An exposed tryptophan, lying where a helix meets the edge of a β-sheet, marks the binding site on the target, the Smr domain of endonuclease MutS2 from Thermotoga maritima. The starting design is an 83-residue minibinder. Every structure and outcome here is computed, with nothing measured in the laboratory.

Target sequence: IDIRGMTVEEAEPVVKKFIDDLMMNGISKGYIIHGKGTGKLASGVWEILRKDKRVVSFRFGTPSEGGTGVTVVEVK

Starting design: GKIRYIEVTQLPNGNLRLEVIFDDDLAERLFDVMRDLLDGADFEMGYGRLPNGIARAIYILAADAVKKISPKALKEYVIEELQ

Folding the sequences together gives this model.
């Protein structure tokens, strides 16, 4: 999922829908492309994920996954 | 909330590994502190949920980004900023 250029407010429903889609399809890992920028969109995404009880963990991507421009999320 | 565990270790390649276990209500502050400290430098980060409102975060800081800060100094800085 690519949310680059969104505000945190715009991204929230999109990220929640993405988590719903992962759960419905039995996929445990997803990639959220937010970009580097000031880091505010990344931090906003992390707050959304932290508050969602379906989320087990999240991390930045490895260099091959896109580094700090990508958050990798794991769901139940 | 409070910090439950914090350790900073220097890895063989010179990078620093910060591990924090903390009451989850500190998470937003921790994310802000580290974003400000690293100021655009590359780093690795992971967050995991633990039982009872507790969380674990791990940061791997590139040697360039932390060249002048010791493991002890980084640990003390994070403790001070989260209190």
């Amino acid at each position: 999922i690519d949310i680059r250029g969104m505000t945190v407010e715009e991204a929230e429903p999109v990220v929640k829908k993405f988590i719903d889609d992962l759960m419905m399809n039995g996929i445990s890992k997803g990639y959220i492309i937010h970009g580097k920028g000031t880091g505010k969109l990344a931090s906003g995404v992390w707050e959304i994920l932290r508050k969602d009880k379906r989320v087990v963990s999240f991390r930045f991507g490895t260099p091959s996954e896109g580094g700090t421009g990508v958050t990798v999320v794991e769901v139940k | 909330g409070k910090i439950r565990y914090i350790e900073v270790t220097q890895l063989p390649n010179g990078n620093l590994r910060l591990e924090v276990i903390f009451d989850d209500d500190l998470a937003e502050r921790l994310f802000d502190v580290m974003r400000d400290l690293l100021d655009g430098a590359d780093f690795e980060m992971g967050y995991g949920r633990l039982p009872n409102g507790i969380a674990r975060a791990i940061y791997i800081l590139a040697a360039d980004a932390v060249k002048k800060i010791s493991p002890k100094a980084l640990k003390e800085y994070v403790i001070e900023e989260l209190q």

In the starting complex, the binder's third strand pairs with the target strand running from Val56 to Phe60. The binder's first helix lies against the target helix that carries the tryptophan, Trp46, along with Ser43, Glu47 and Arg50. Each mutant is made from the running best, initially the starting design, and is compared with it.

F31K/F43A replaces two binder rings: Phe31 in the first helix, which rests on target Trp46 and Phe58, and Phe43 in a loop, which rests on target Phe60. The model predicts that the pair greatly weakens the interface. No reliable bound arrangement emerges. A charged lysine and a small alanine probably cover this aromatic surface poorly, though their effects cannot be separated.

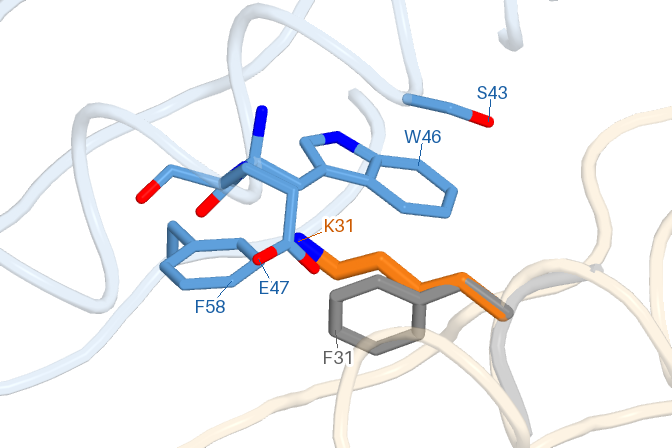
F31K overlaid on the earlier pose near target Trp46 and Phe58, with the old side chain gray, the new one orange and target residues blue. Here and below, any dashes link polar atoms that lie close in one sampled model; only those that persist from model to model count as bonds in the text.

A27G/Y47I alters binder Ala27, which touches target Arg50, and binder Tyr47, a third-strand residue lying against target Arg50 and Phe58. Carrying both, the binder is predicted to be severely impaired in binding, and its placement becomes uncertain. Glycine may loosen the helix, while isoleucine may fit poorly where a flat ring sat.

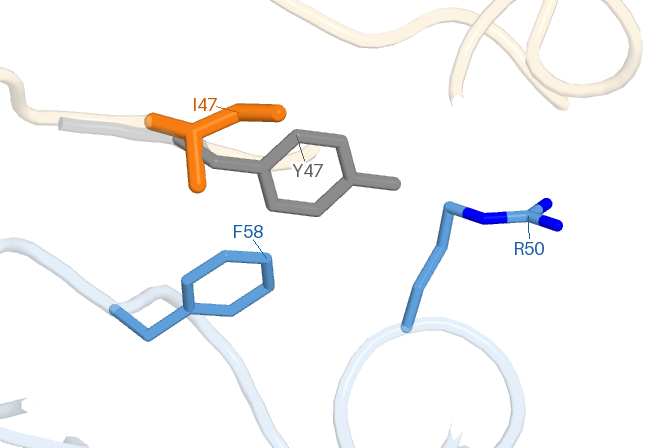
Y47I overlaid on the earlier pose, beside target Arg50 and Phe58.

Y47F/R49V removes the hydroxyl of the same tyrosine and replaces binder Arg49, whose side chain hydrogen-bonds to the target backbone at Arg50, Asp52 and Val55. This variant's computed binding falls far short of the running best. The model cannot settle on a complex. Valine cannot supply the arginine's side-chain hydrogen bonds, a plausible cause, but the missing hydroxyl may also matter.

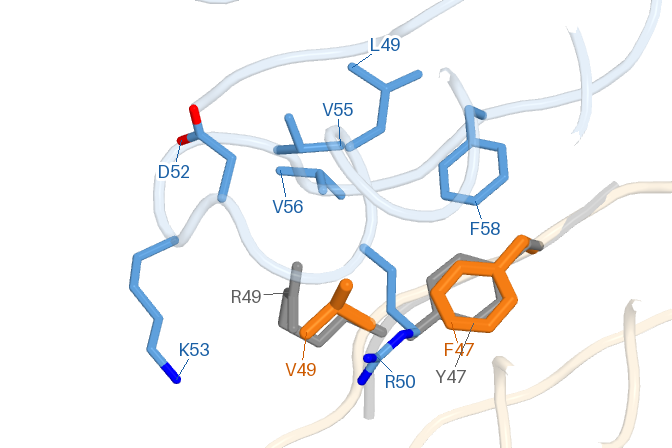
Y47F and R49V, with target Arg50, Asp52, Val55 and Phe58.

A27R/R35M enlarges the binder alanine next to target Arg50 and replaces binder Arg35, which lies over target Gly39 and hydrogen-bonds to target Ser43. The mutant is expected to bind far less avidly than the running best. Its contacts are too uncertain to read. Crowding and repulsion beside target Arg50 could be responsible, as could the loss of a hydrogen-bond donor at position 35.

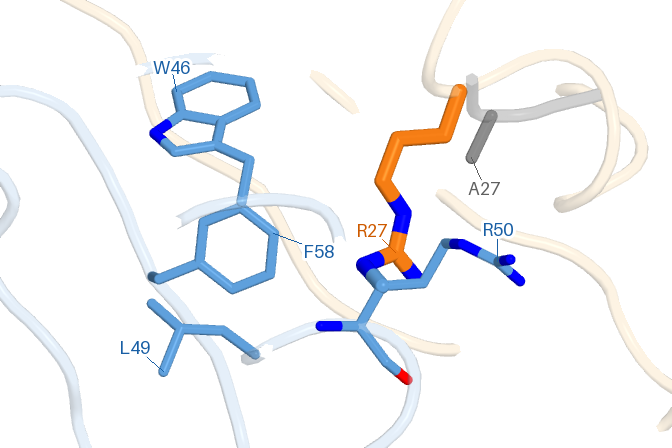
A27R, with target Trp46, Leu49, Arg50 and Phe58.

G53D/I69M changes two binder loop residues, neither in steady contact with the target. According to the model, the interface remains about as strong as before, and the mutations are not kept. The new Asp53 only grazes target Lys53 and Met69 finds no lasting partner, so both probably lie too far out to matter.

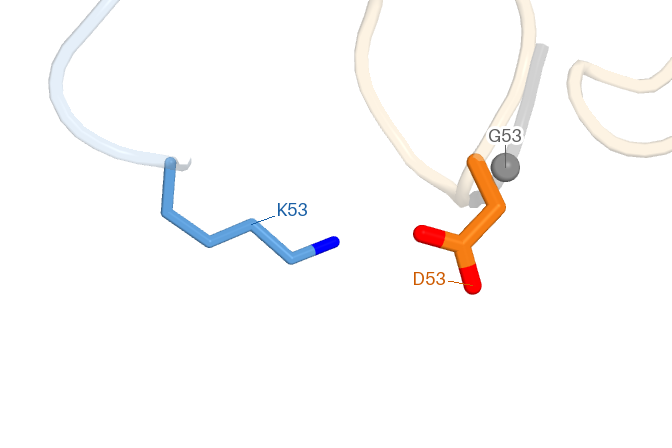
G53D, with target Lys53.

D24P replaces binder Asp24, a first-helix residue that lies against target Arg50 and engages it through a salt bridge and a backbone hydrogen bond. With this mutation, predicted binding is greatly impaired relative to the running best. No dependable pose remains. Proline removes the negative charge and constrains the backbone, and either change could disrupt the hold on the arginine.

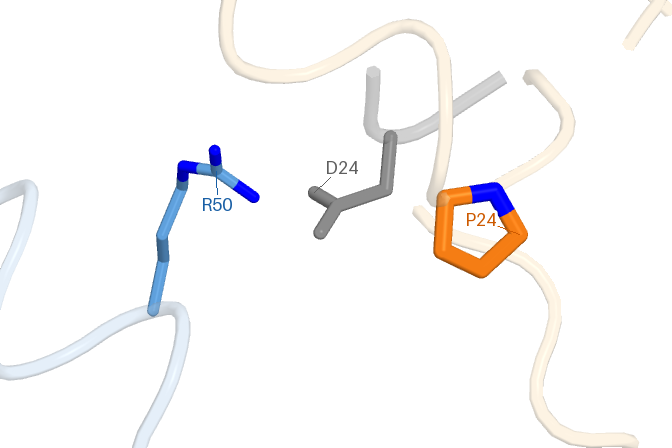
D24P, with target Arg50.

D24S/Y47D changes binder residues on both sides of target Arg50, the salt-bridging aspartate and the tyrosine that also covers target Phe58. In the model, this variant underperforms the running best by a wide margin and cannot be placed with confidence. Serine cannot form the salt bridge, and a carboxylate is probably a poor neighbor for the target's phenyl ring.

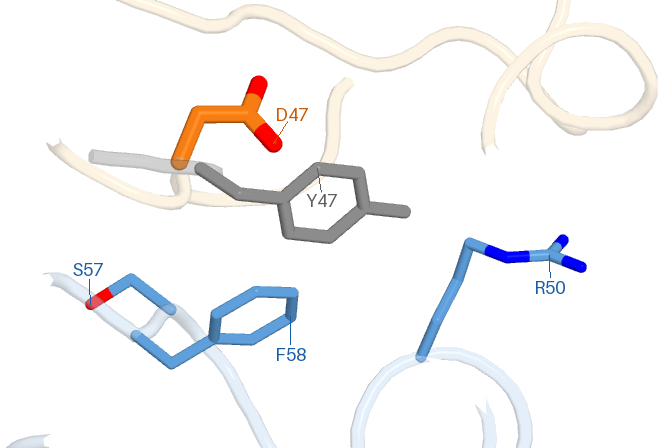
Y47D overlaid on the earlier pose, near target Arg50, Ser57 and Phe58.

F43Y adds a hydroxyl to the binder loop ring that rests on target Phe60. The mutant is predicted to bind more avidly, and it becomes the running best. Tyr43 keeps the same partner, so the contacts do not explain the gain. A ring with a polar tip may simply suit the rim of the aromatic patch.

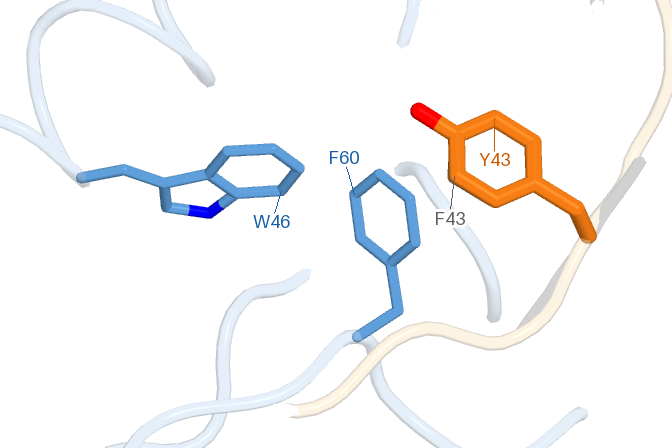
F43Y, with target Trp46 and Phe60.

E28D/R49A shortens binder Glu28, which presses against the like-charged target Glu47, and removes the binder Arg49 side chain that reaches the target backbone. The model says the pair weakens the interface, and it is set aside. Asp28 remains near target Glu47 and forms a salt bridge with target Arg50, while binder Asp24 loses its own. Ala49 retains only the main-chain bond to target Val56. One salt bridge thus seems to be traded for another, leaving the lost hydrogen bonds uncompensated.

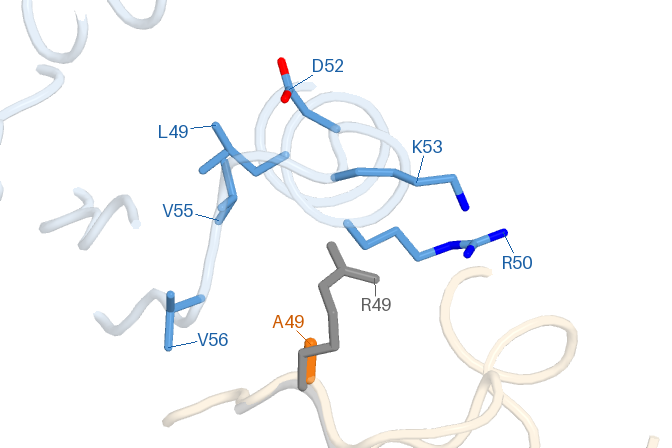
R49A, with target Arg50, Asp52, Val55 and Val56.

E28S/G46A removes the binder's charge beside target Glu47 and adds a methyl group at binder Gly46, which skims target Phe58 and Arg59. Carrying these mutations, the binder improves in predicted binding, and both are kept. Ser28 hydrogen-bonds to target Glu47 and Arg50, Ala46 remains a marginal contact, and binder Asp24 loses its packing against target Arg50. Relief of charge repulsion is the likeliest explanation, although alanine could also steady the strand.

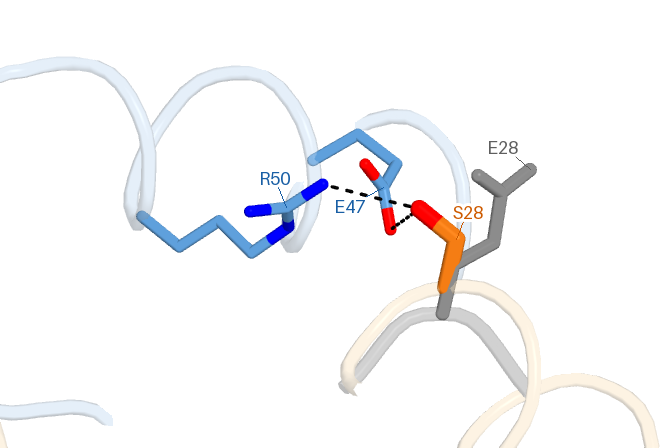
E28S, with target Glu47 and Arg50.

Y47H puts a smaller ring in place of the binder tyrosine that touches target Arg50 and Phe58. The variant's modelled binding parallels the running best, so tyrosine stays. His47 preserves the packing and main-chain bond with target Phe58 but no longer leans on the arginine. That contact appears dispensable, at least when a polar ring fills the position.

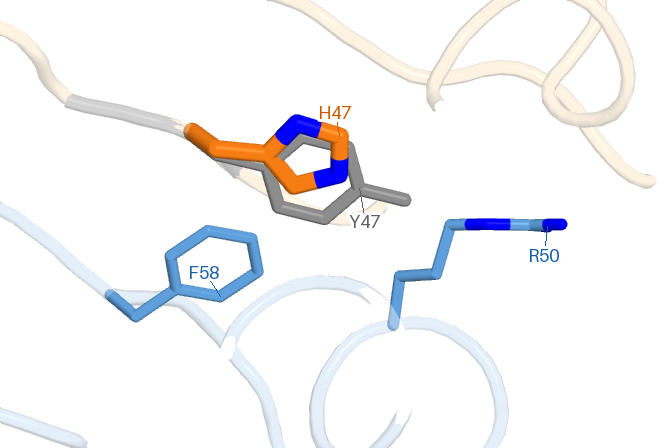
Y47H, with target Arg50 and Phe58.

G48L gives a side chain to binder Gly48, a third-strand residue in faint contact with target Val56 and Ser57. The mutant is expected to bind much as the running best does, and it is not carried forward. Leu48 settles against target Val56, but this added hydrophobic contact apparently contributes little.

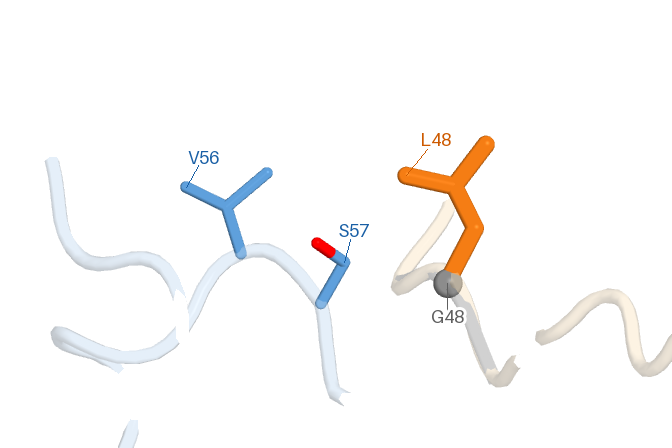
G48L, with target Val56 and Ser57.

Y47M/R49W replaces the binder tyrosine over target Arg50 and Phe58 together with binder Arg49, which here touches target Lys53 as well as bonding to the nearby backbone. The model predicts a much weaker interface and offers no trustworthy pose. Tryptophan probably cannot reproduce the arginine's spread of hydrogen bonds, and flexible methionine may be a poor substitute for a ring.

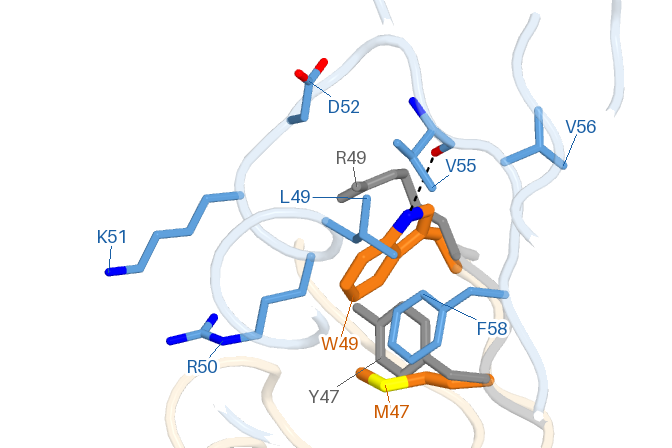
Y47M and R49W, with target Arg50, Asp52, Val55 and Phe58.

S28G/G48Y removes the binder serine that hydrogen-bonds to target Glu47 and Arg50, and places a ring at the binder glycine near target Val56 and Ser57. With this pair, computed binding improves, and the mutant becomes the running best. Gly28 hydrogen-bonds to target Glu47 through its backbone, and Tyr48 lies against target Ser57. A closer approach of the helix, broader coverage of the strand, or both may account for the gain.

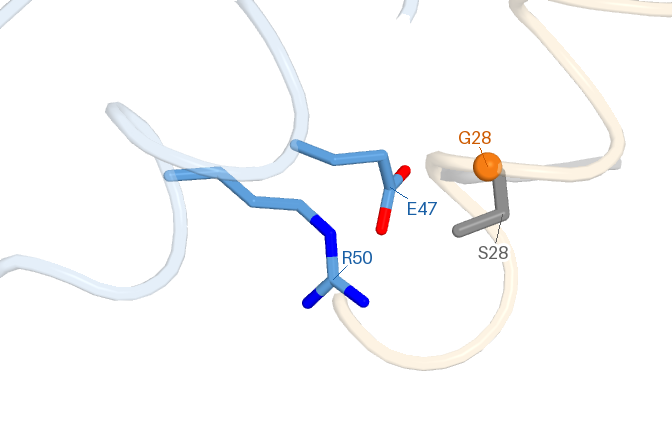
S28G, with target Glu47 and Arg50.

Y43R/Y47F changes binder Tyr43, which sits on target Phe60, and binder Tyr47, which sits on target Arg50 and Phe58. The variant's predicted binding greatly underperforms the running best. Both new side chains keep those partners, while binder Asp42 loses its packing on target Thr68 and binder Arg49 gains a bond to the backbone of target Leu49. These small shifts do not explain so large a drop. Arginine may cover the aromatic patch less well, or position 47 may need a polar group, which tyrosine and histidine both offer.

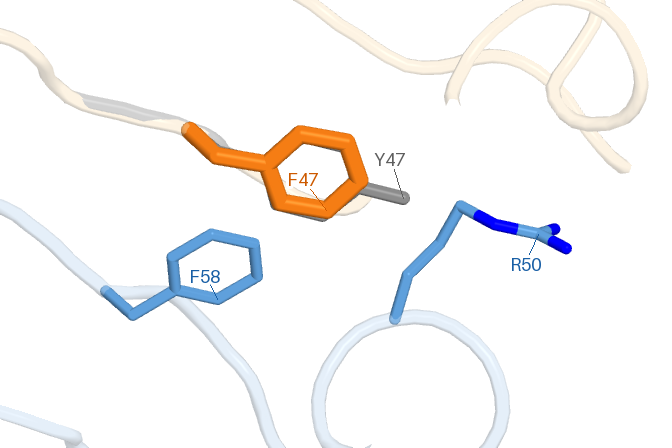
Y47F, with target Arg50 and Phe58.

R35G strips away the binder side chain that spans target Gly39 and hydrogen-bonds to target Ser43. By the model's estimate, the mutant should bind less avidly than the running best. Gly35 makes no stable contact, suggesting that the arginine's reach is useful, though glycine may also destabilize the helix.

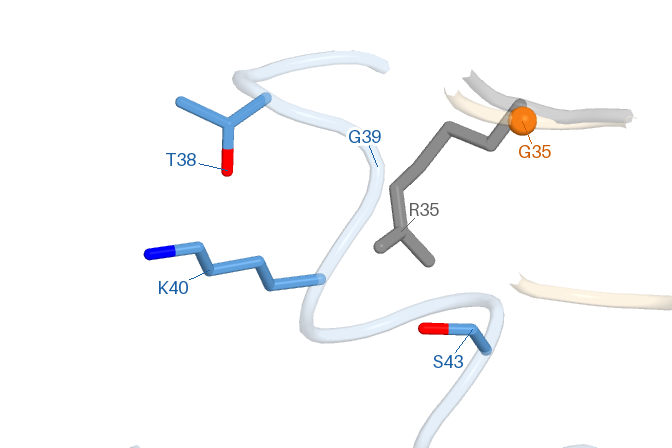
R35G, with target Thr38, Gly39, Lys40 and Ser43.

R35Y/M45F substitutes rings for that same arginine and for binder Met45, which nestles among target Trp46, Phe58 and Phe60. The model says the pair sharply weakens the interface. Tyr35 shifts to target Thr38, touching it and bonding to its backbone, while Phe45 keeps the methionine's partners. Binder Gly28 loses its bond to target Glu47, and binder Asp42 its packing on target Thr68. The rigid rings may push the binder slightly out of place, but neither can be singled out.

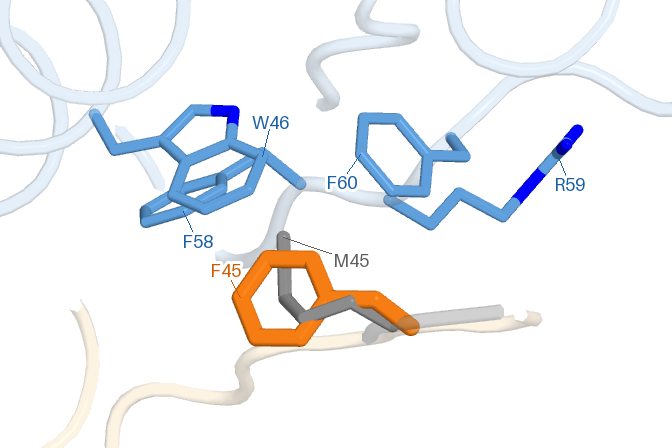
M45F, with target Trp46, Phe58 and Phe60.

F22L/E76R alters Phe22 in the binder's second strand and Glu76 in its second helix, both without a consistent target contact. Carrying them, the binder is essentially unchanged in predicted binding, and the running best stands. Neither new residue engages the target. Elsewhere, binder Asp24, Arg35 and Tyr43 gain packing against target Arg50, Lys40 and Trp46, respectively, while binder Ala27 loses touch with target Arg50. These adjustments seem to have little net effect.

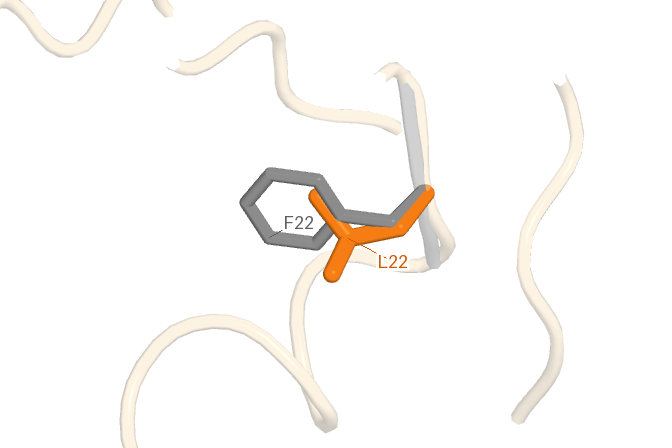
F22L, with no target residue close enough to be drawn.

The best design overall is the one produced by S28G/G48Y. It differs from the start by E28G/F43Y/G46A/G48Y, its interface is modelled with confidence, and its predicted binding is far better than that of the starting design.

Final design: GKIRYIEVTQLPNGNLRLEVIFDDDLAGRLFDVMRDLLDGADYEMAYYRLPNGIARAIYILAADAVKKISPKALKEYVIEELQ

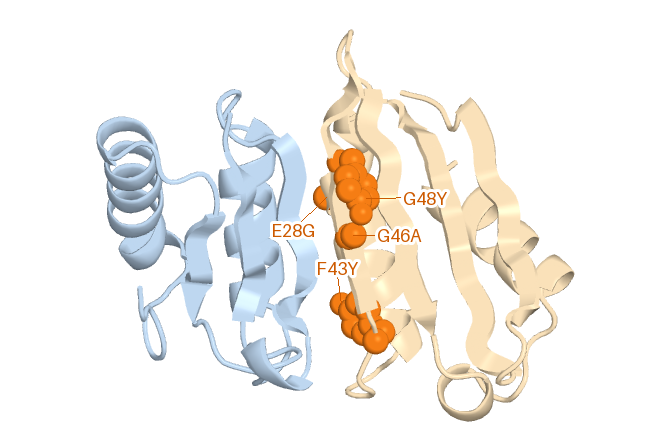
The whole final complex, with the target pale blue, the binder pale orange and the side chains that differ from the start as orange spheres.

For this target, the predictions favor a binder strand whose positions 45, 47 and 49 pair with the backbone of target Phe60, Phe58 and Val56, together with hydrophobic cover over target Trp46, Phe58 and Phe60. In the binder, that cover comes from Phe31, a flexible Met45, tyrosine in preference to phenylalanine at position 43, and a polar ring, tyrosine or histidine, at position 47. Alanine at binder position 46 and tyrosine at 48 accompany gains, although neither is tested alone.

Around this core, the predictions favor well-matched polar groups. Binder Asp24 pairs with target Arg50, binder Arg35 reaches target Ser43, and binder Arg49 bonds to the backbone where the target helix ends. Binder Asp42 also pairs with target Lys36, but is never varied. Small, uncharged residues appear to suit binder positions 27 and 28, facing target Arg50 and Glu47.

The clearest things to avoid in the binder are proline at position 24 and glycine at 35, each of which lowers predicted binding alone. Paired mutations argue, less directly, against an acid beside target Glu47, charged residues on the aromatic patch, extra bulk at binder positions 27 and 45, and the loss of binder Arg49.